# Minibinder design against a Venturia RNase III domain-containing protein

The target is an RNase III domain-containing protein from Venturia, possibly a single domain of it.

Target sequence: MTSQAKMIAEAERVLGHMFLNKDLIWEAIQAPGRTNERLALVGDAGLRLYLHQDSYKRGLTKGAASILHDQIANNSHLAEVGNAKQFSAFINKTFTHTGAIGEKAMAATVEAVIGAAYIDGEFEAMETVILCLGLH

Starting binder sequence: VTLEEIEHAAEILRIQVAPGLPRTRNFRRARRELRRMRREYRREHGSADLDDADDAEWARLAQ

Structure prediction before any mutation:
Amino acid sequence: MTSQAKMIAEAERVLGHMFLNKDLIWEAIQAPGRTNERLALVGDAGLRLYLHQDSYKRGLTKGAASILHDQIANNSHLAEVGNAKQFSAFINKTFTHTGAIGEKAMAATVEAVIGAAYIDGEFEAMETVILCLGLH
Amino acid sequence: VTLEEIEHAAEILRIQVAPGLPRTRNFRRARRELRRMRREYRREHGSADLDDADDAEWARLAQ
């Protein structure tokens, strides 16, 4: 099994989703830079949709739903989740000065894997990943 | 298709049905893919290395 295939498999274990299109998850886990930024845009929108739909089902007001979304989906919290789930173990690193993954880059990767899941398997795949990451 | 890939797919299914996670239609998609991989492996290598209990486990968990 190649190094790329091992990183993808580890990401799939953490996310709870087996990608049919492995190119999506590979793009999503590229280290700092702009490689995964389009997937991160998809994931940002998808996480917002999920959280607001969930808030609607729970009967939350617009204000309460907005506060909850901001508490869950901010860069600091997303990076905390990515670090706690050990995303660094499967992220394909480009050169960084320290080899560490900064807060903004980690948050972007969390969004990118959510976006990749949505493209690969639509809302239900994305929901699986969001729930496996504890973003509810 | 290798046994390692089949085992990985089975692990993903176990994660999707773990306590505390809601069952989704994504589970059915993943189960279909596991069954496809097992059929392909069986066609090429026979069934001696495949655990028949995996299908029974997934049928039970799909409830």

Every structure and every effect on binding described here is a computational prediction, not a measurement.

## Helix 3 and the polar contacts of helices 1 and 2

The starting binder is the first parent, and the first candidate changes W to F at position 58. This tryptophan, in the binder's helix 3, has no stable contact with the target. The mutation is classed as neutral for predicted affinity. Phenylalanine makes no contact either, and the parent stays.

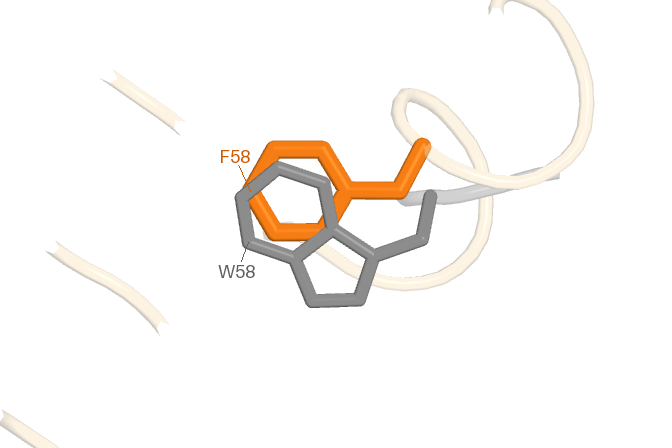
W to F at position 58, with no target residue near enough to draw; close-ups show the old side chain in gray, the new in orange and target residues in blue. Only one of the repeated predictions is pictured each time, with dashes for its possible hydrogen bonds; the text follows the consensus of the predictions, so the two can differ.

The next mutation is N to S at position 26, in helix 2. The asparagine hydrogen-bonds to the target's H17 and T128 and rests against its E124 and A125. If serine takes its place, the binder is predicted to bind far worse. No reliable bound arrangement emerges, so there are no new contacts to explain the loss.

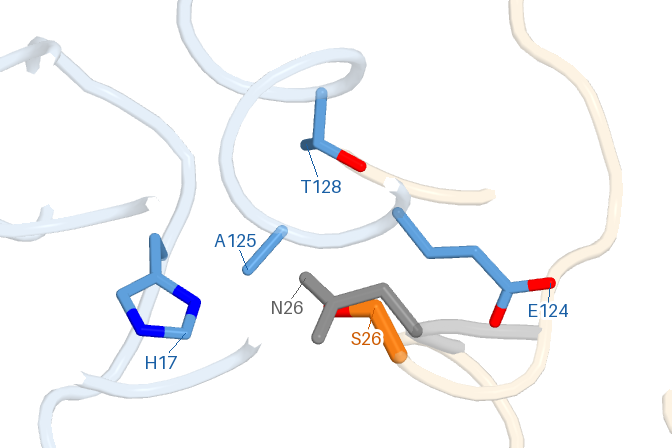
N to S at position 26, with target H17, E124, A125 and T128.

In helix 1, a candidate changes Q to Y at position 16. The glutamine hydrogen-bonds to the backbone of the target's G16 and lies against its T128. Here the predicted consequence is much poorer binding. The binder again cannot be placed with confidence. A rigid aromatic ring may fit badly where a slim, flexible amide reaches the target's backbone.

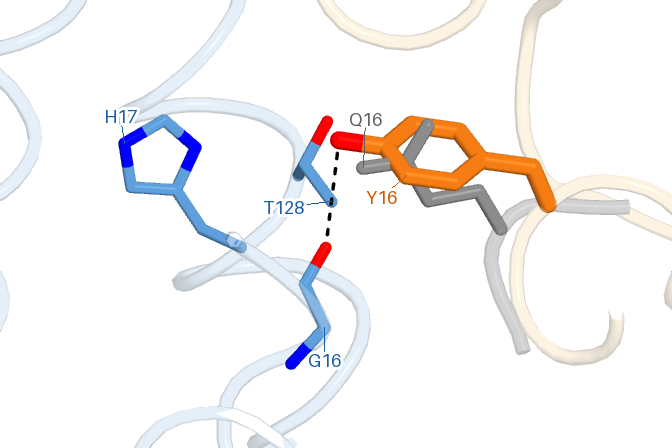
Q to Y at position 16, with target G16, H17 and T128.

R to Q at position 29 replaces a helix 2 arginine that hydrogen-bonds to the target's H17 and D120 backbone, forms a salt bridge with D120 and leans on L20. Introducing glutamine decreases the predicted affinity. The new residue holds no lasting contact, probably because it lacks both the reach and the positive charge.

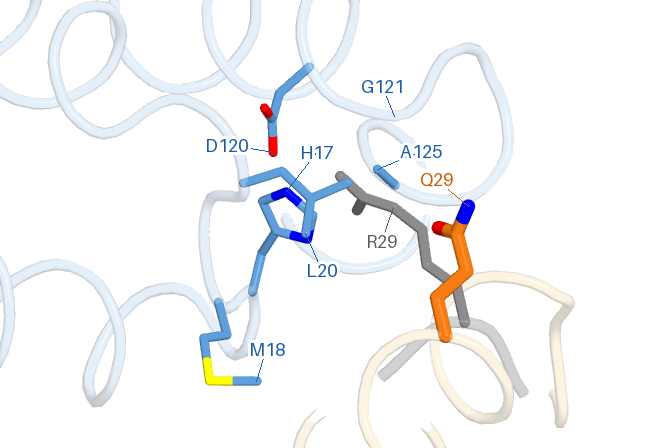
R to Q at position 29, with target residues including H17, L20 and D120.

## Helix 2 and its approach from helix 1

R to N at position 25 alters a residue that meets the target's E124 through packing, a salt bridge and a backbone hydrogen bond. The prediction places this candidate level with the parent, which is kept. Asparagine still lies against E124 and hydrogen-bonds to it, suggesting that a neutral polar group can stand in for the charge.

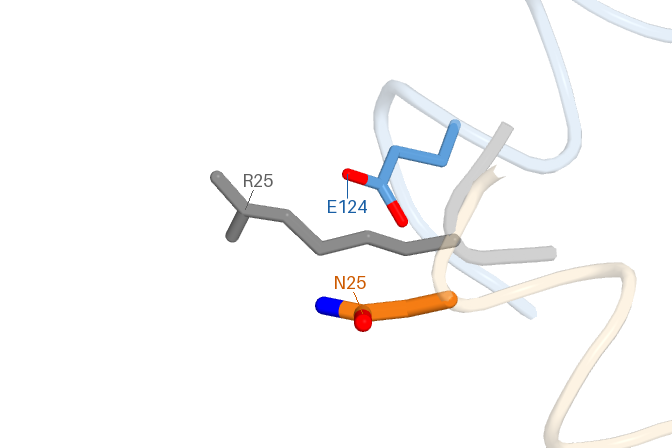
R to N at position 25, with target E124.

Further along helix 2 comes E to R at position 33, where the glutamate rests on the target's M18. The mutation is classed as enhancing predicted affinity, and this candidate becomes the parent. Arginine packs against the target's M18 and L20 and hydrogen-bonds to the backbone of M18 and F19. Unlike glutamate, it can donate hydrogen bonds to backbone carbonyls, which likely outweighs the like charge of the target's nearby K22. Elsewhere, the binder's R29 gains a hydrogen bond to the target's G121 backbone, while binder E11 loses its salt bridge to target R13 and binder N26 its hydrogen bond to target H17.

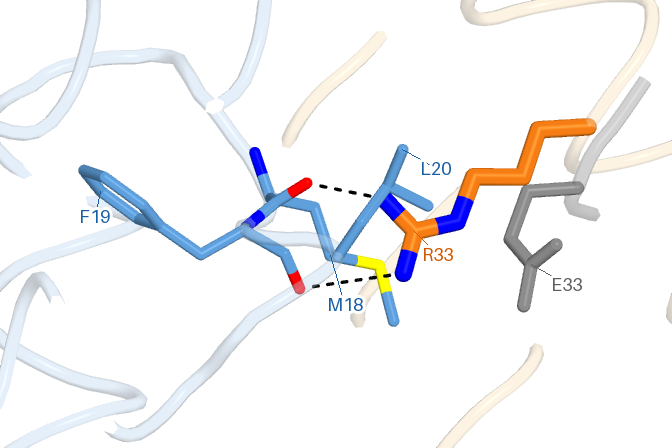
E to R at position 33, with target M18, F19 and L20.

A to L at position 30 enlarges a helix 2 residue that has no regular contact with the target. If this mutation is made, the binder is expected to bind about equally well. Leucine reaches the target's M18, but the binder's Q16 slips off the target's T128, so gains and losses may cancel. The parent keeps its alanine.

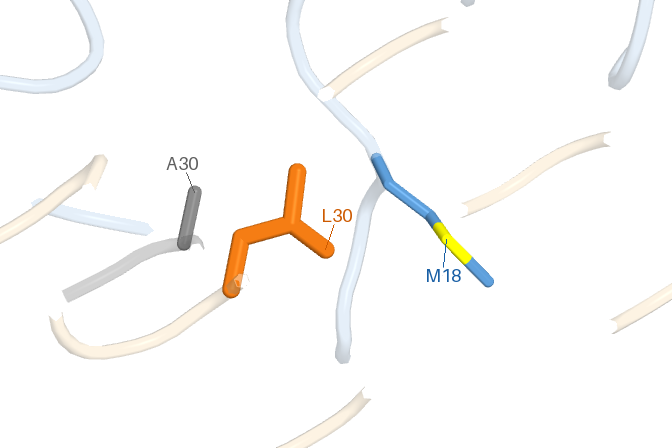
A to L at position 30, with target M18.

In the loop just before helix 2, the mutation is T to S at position 24. The threonine does not consistently touch the target. Predicted binding improves, and serine is carried forward. It only grazes the target's E124, but the binder's R25 now forms a salt bridge with that residue, and binder R29 forms one with target E122. The benefit may be indirect, with the loss of a methyl group letting the start of helix 2 settle differently.

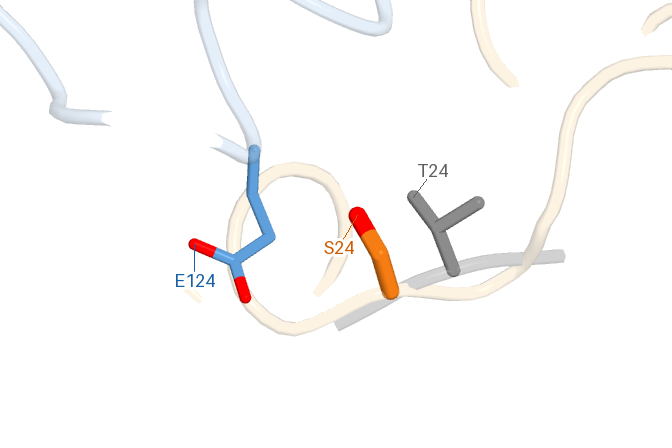
T to S at position 24, with target E124.

At the end of helix 1, P to N at position 19 replaces a proline with no settled target contact. Introducing asparagine increases the predicted affinity, making this candidate the new parent. N19 sits against the target's C132, and the binder's L21 gains contact with the target's T128, although the salt bridge from binder R29 to target E122 disappears. Proline restricts the backbone and cannot donate a helical hydrogen bond, so removing it plausibly lets this turn fit the target more closely.

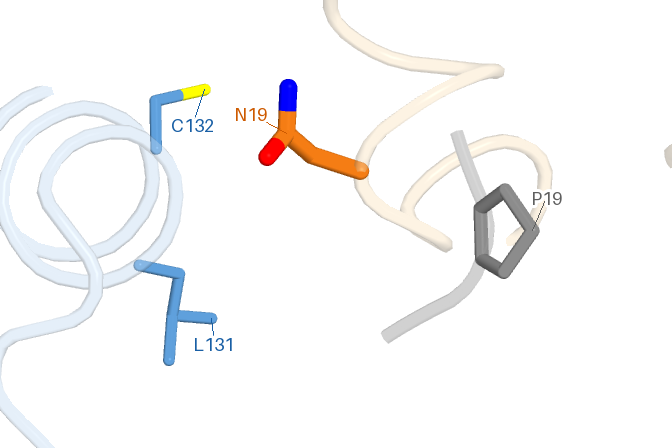
P to N at position 19, with the old binder laid onto the new pose beside target L131 and C132.

## Helix 3 and the target-facing side of helix 2

A to S at position 62 affects a helix 3 residue that is not part of the interface. The candidate is predicted to be on a par with the parent. Serine also stays clear of the target and is not adopted.

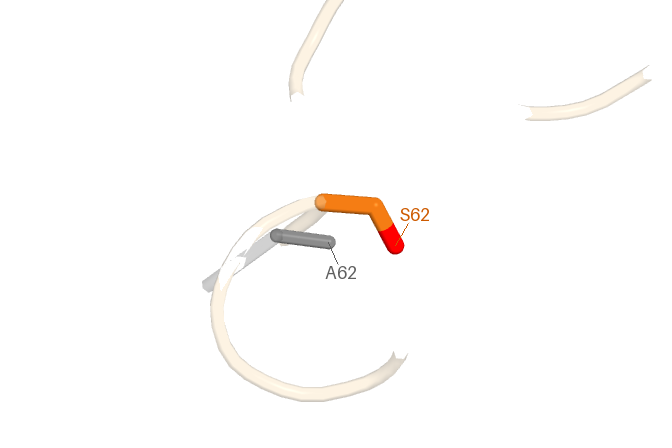
A to S at position 62, with no target residue close enough to show.

N to R at position 26 replaces an asparagine that, in this parent, rests on the target's E124 and hydrogen-bonds to its T128. The mutation is classed as strongly reducing predicted affinity. Arginine lies across the target's E124, A125 and T128 without that hydrogen bond. The binder's R29 gains a salt bridge to target E124 but loses target G121, and binder I15 comes away from target R13. The long side chain probably crowds the site and displaces both helices.

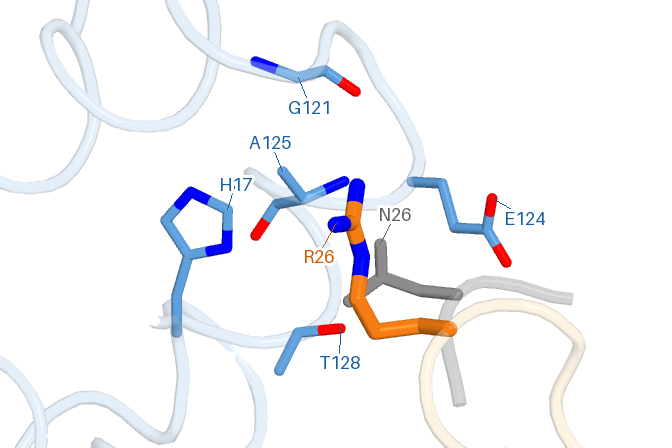
N to R at position 26, with target residues including E124, A125 and T128.

R to E at position 33 restores the starting residue, replacing an arginine that hydrogen-bonds to the target's M18 backbone and packs against its M18 and L20. If this reversal is made, the binder is predicted to bind far worse. Glutamate merely brushes M18, and the binder's R29 loses its bond to the target's G121. Although a negative charge might seem to suit the target's K22, backbone bonding and packing appear to matter more.

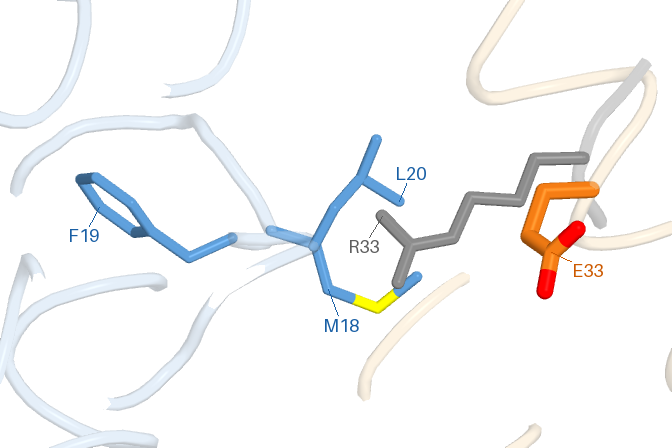
R to E at position 33, with target M18, F19 and L20.

N to A at position 26 removes the amide that meets the target's E124 and T128. Predicted binding holds, and the parent stays. Alanine touches both residues only lightly, while the binder's R29 picks up a salt bridge to the target's E124. The hydrogen bond to T128 therefore seems dispensable in this parent. Size alone cannot explain this position, since serine is also small yet fares badly. Serine's lower helix propensity, or the different parent in which it is tested, may account for that.

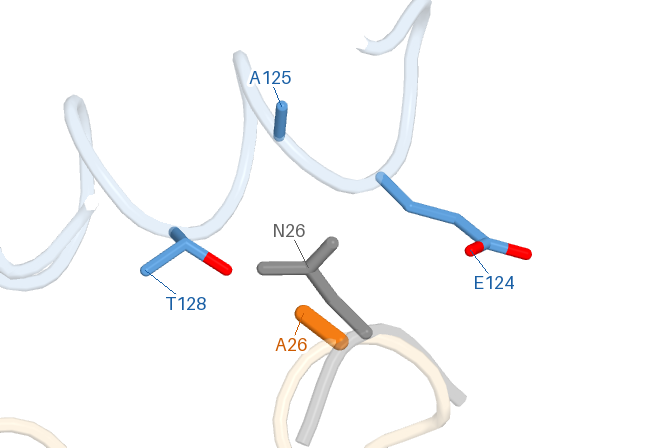
N to A at position 26, with target E124, A125 and T128.

## Helix 1 and the binder's outer positions

I to V at position 6 shortens a helix 1 side chain that does not engage the target. Introducing valine leaves the predicted affinity essentially unchanged. It makes no target contact either, and isoleucine is retained.

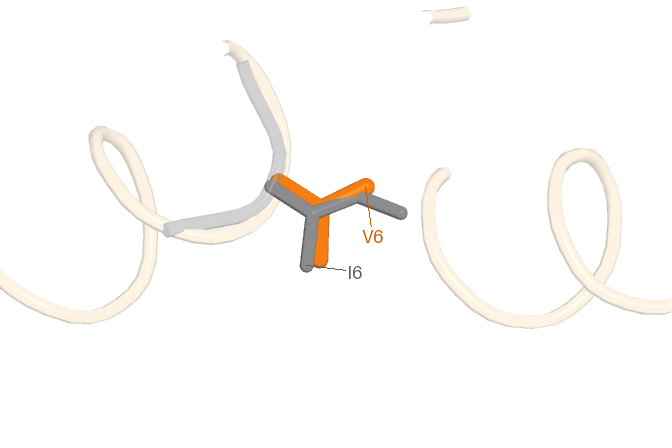
I to V at position 6, with no target residue in drawing range.

A to S at position 53 adds a hydroxyl to a helix 3 residue outside the interface. The prediction puts this candidate level with the parent, which is kept. The serine finds no partner on the target.

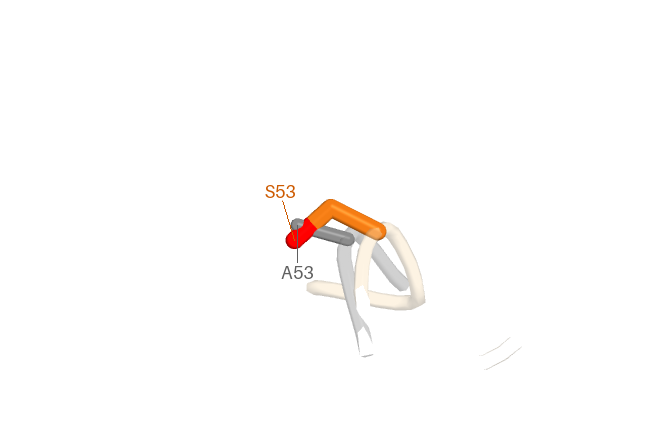
A to S at position 53, with no target residue near enough to appear.

Near the start of helix 1, E to Q at position 4 neutralizes a glutamate lying against the target's M1. The mutation is classed as neutral for predicted affinity and is not kept. Glutamine makes only glancing contact with M1, so neither the charge nor close packing seems necessary.

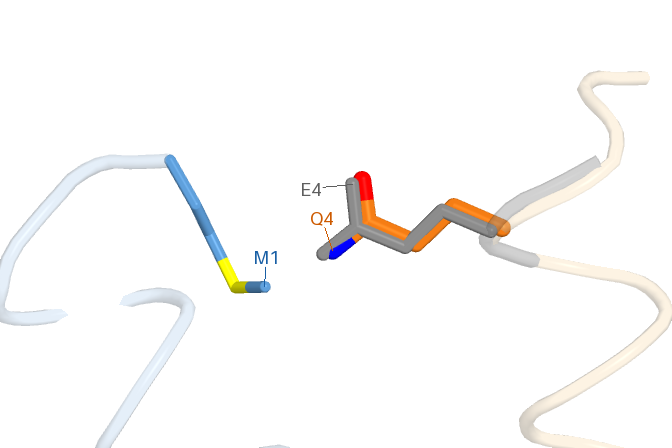
E to Q at position 4, with target M1.

E to S at position 4 swaps the same glutamate, beside the target's M1, for a much shorter residue. With serine, the binder is expected to bind about as well as the unchanged parent. The contact with M1 is gone, which suggests that it contributes little.

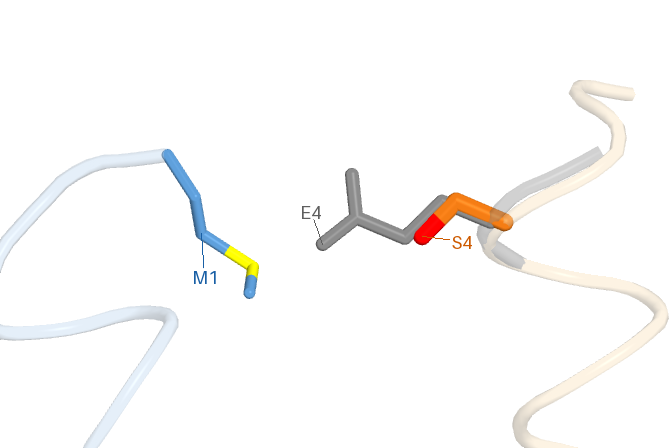
E to S at position 4, with target M1.

A to G at position 48 changes a residue in the loop before helix 3 that has no steady hold on the target. Predicted binding stays about the same, and alanine remains. Glycine makes no contact, and the loop apparently tolerates its flexibility.

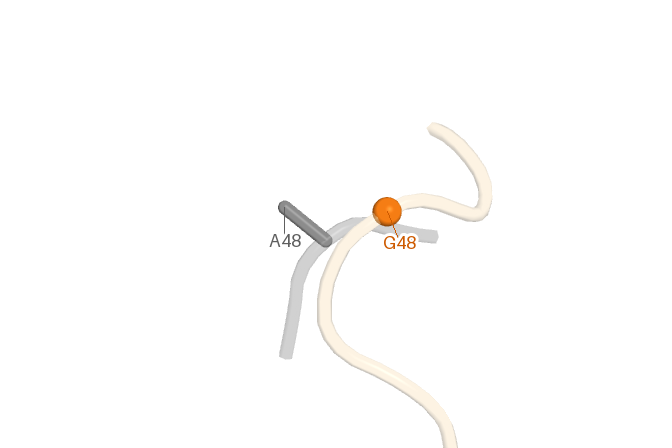
A to G at position 48, with no target residue close enough to draw.

I to A at position 15 trims a helix 1 side chain that packs against the target's R13. Introducing alanine sharply decreases the predicted affinity, so isoleucine stays. Alanine only skims the target's R13, G16 and C132, and the binder's I12 also loses R13 while gaining the target's M18. The two isoleucines likely work together to cover the nonpolar stretch of the R13 side chain.

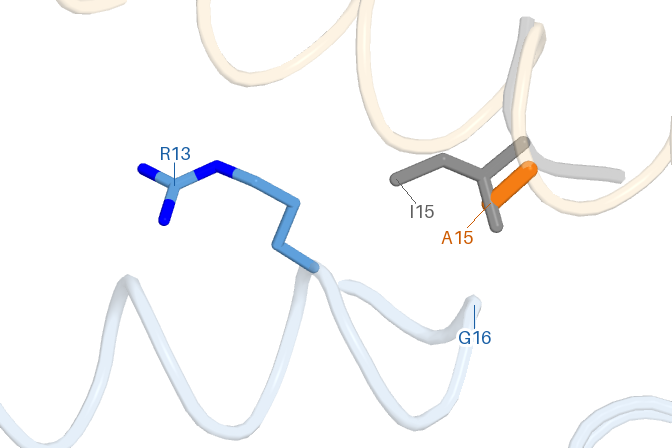
I to A at position 15, with target R13 and G16.

## The interface as a whole

The best design carries P to N at position 19, T to S at position 24 and E to R at position 33. It is predicted to bind far better than the starting binder, and its interface is modelled with confidence.

Final binder sequence: VTLEEIEHAAEILRIQVANGLPRSRNFRRARRRLRRMRREYRREHGSADLDDADDAEWARLAQ

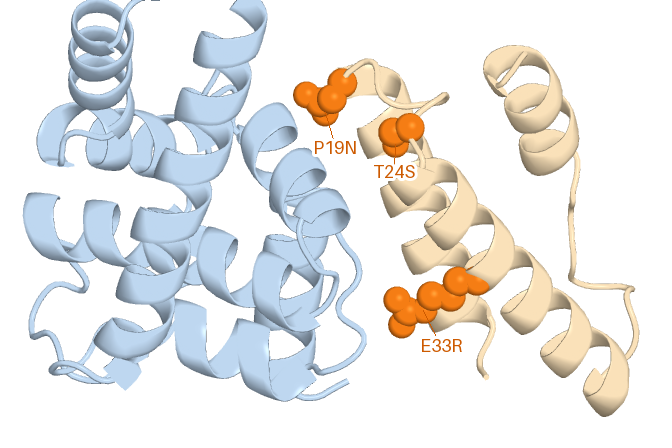
The final complex, with the target in pale blue, the binder in pale orange and side chains that differ from the start as orange spheres.

The predictions favor a binder that holds this target through helices 1 and 2. On helix 1, they favor nonpolar bulk at position 15, alongside I12, against the target's R13, and a slender glutamine at 16 bonded to the target's G16 backbone. On helix 2, they favor arginines at 29 and 33, whose long, hydrogen-bond-donating side chains reach the target's backbone at G121 and M18. Between the helices, asparagine at 19 and serine at 24 are preferred, perhaps for how they position their neighbors.

Binder position 25 accepts arginine or asparagine facing the target's E124, and position 26 accepts asparagine or alanine. The mutations tried at 4, 6, 30, 48, 53, 58 and 62 make little predicted difference. The predictions argue against alanine at 15, tyrosine at 16, serine or arginine at 26, glutamine at 29 and glutamate at 33.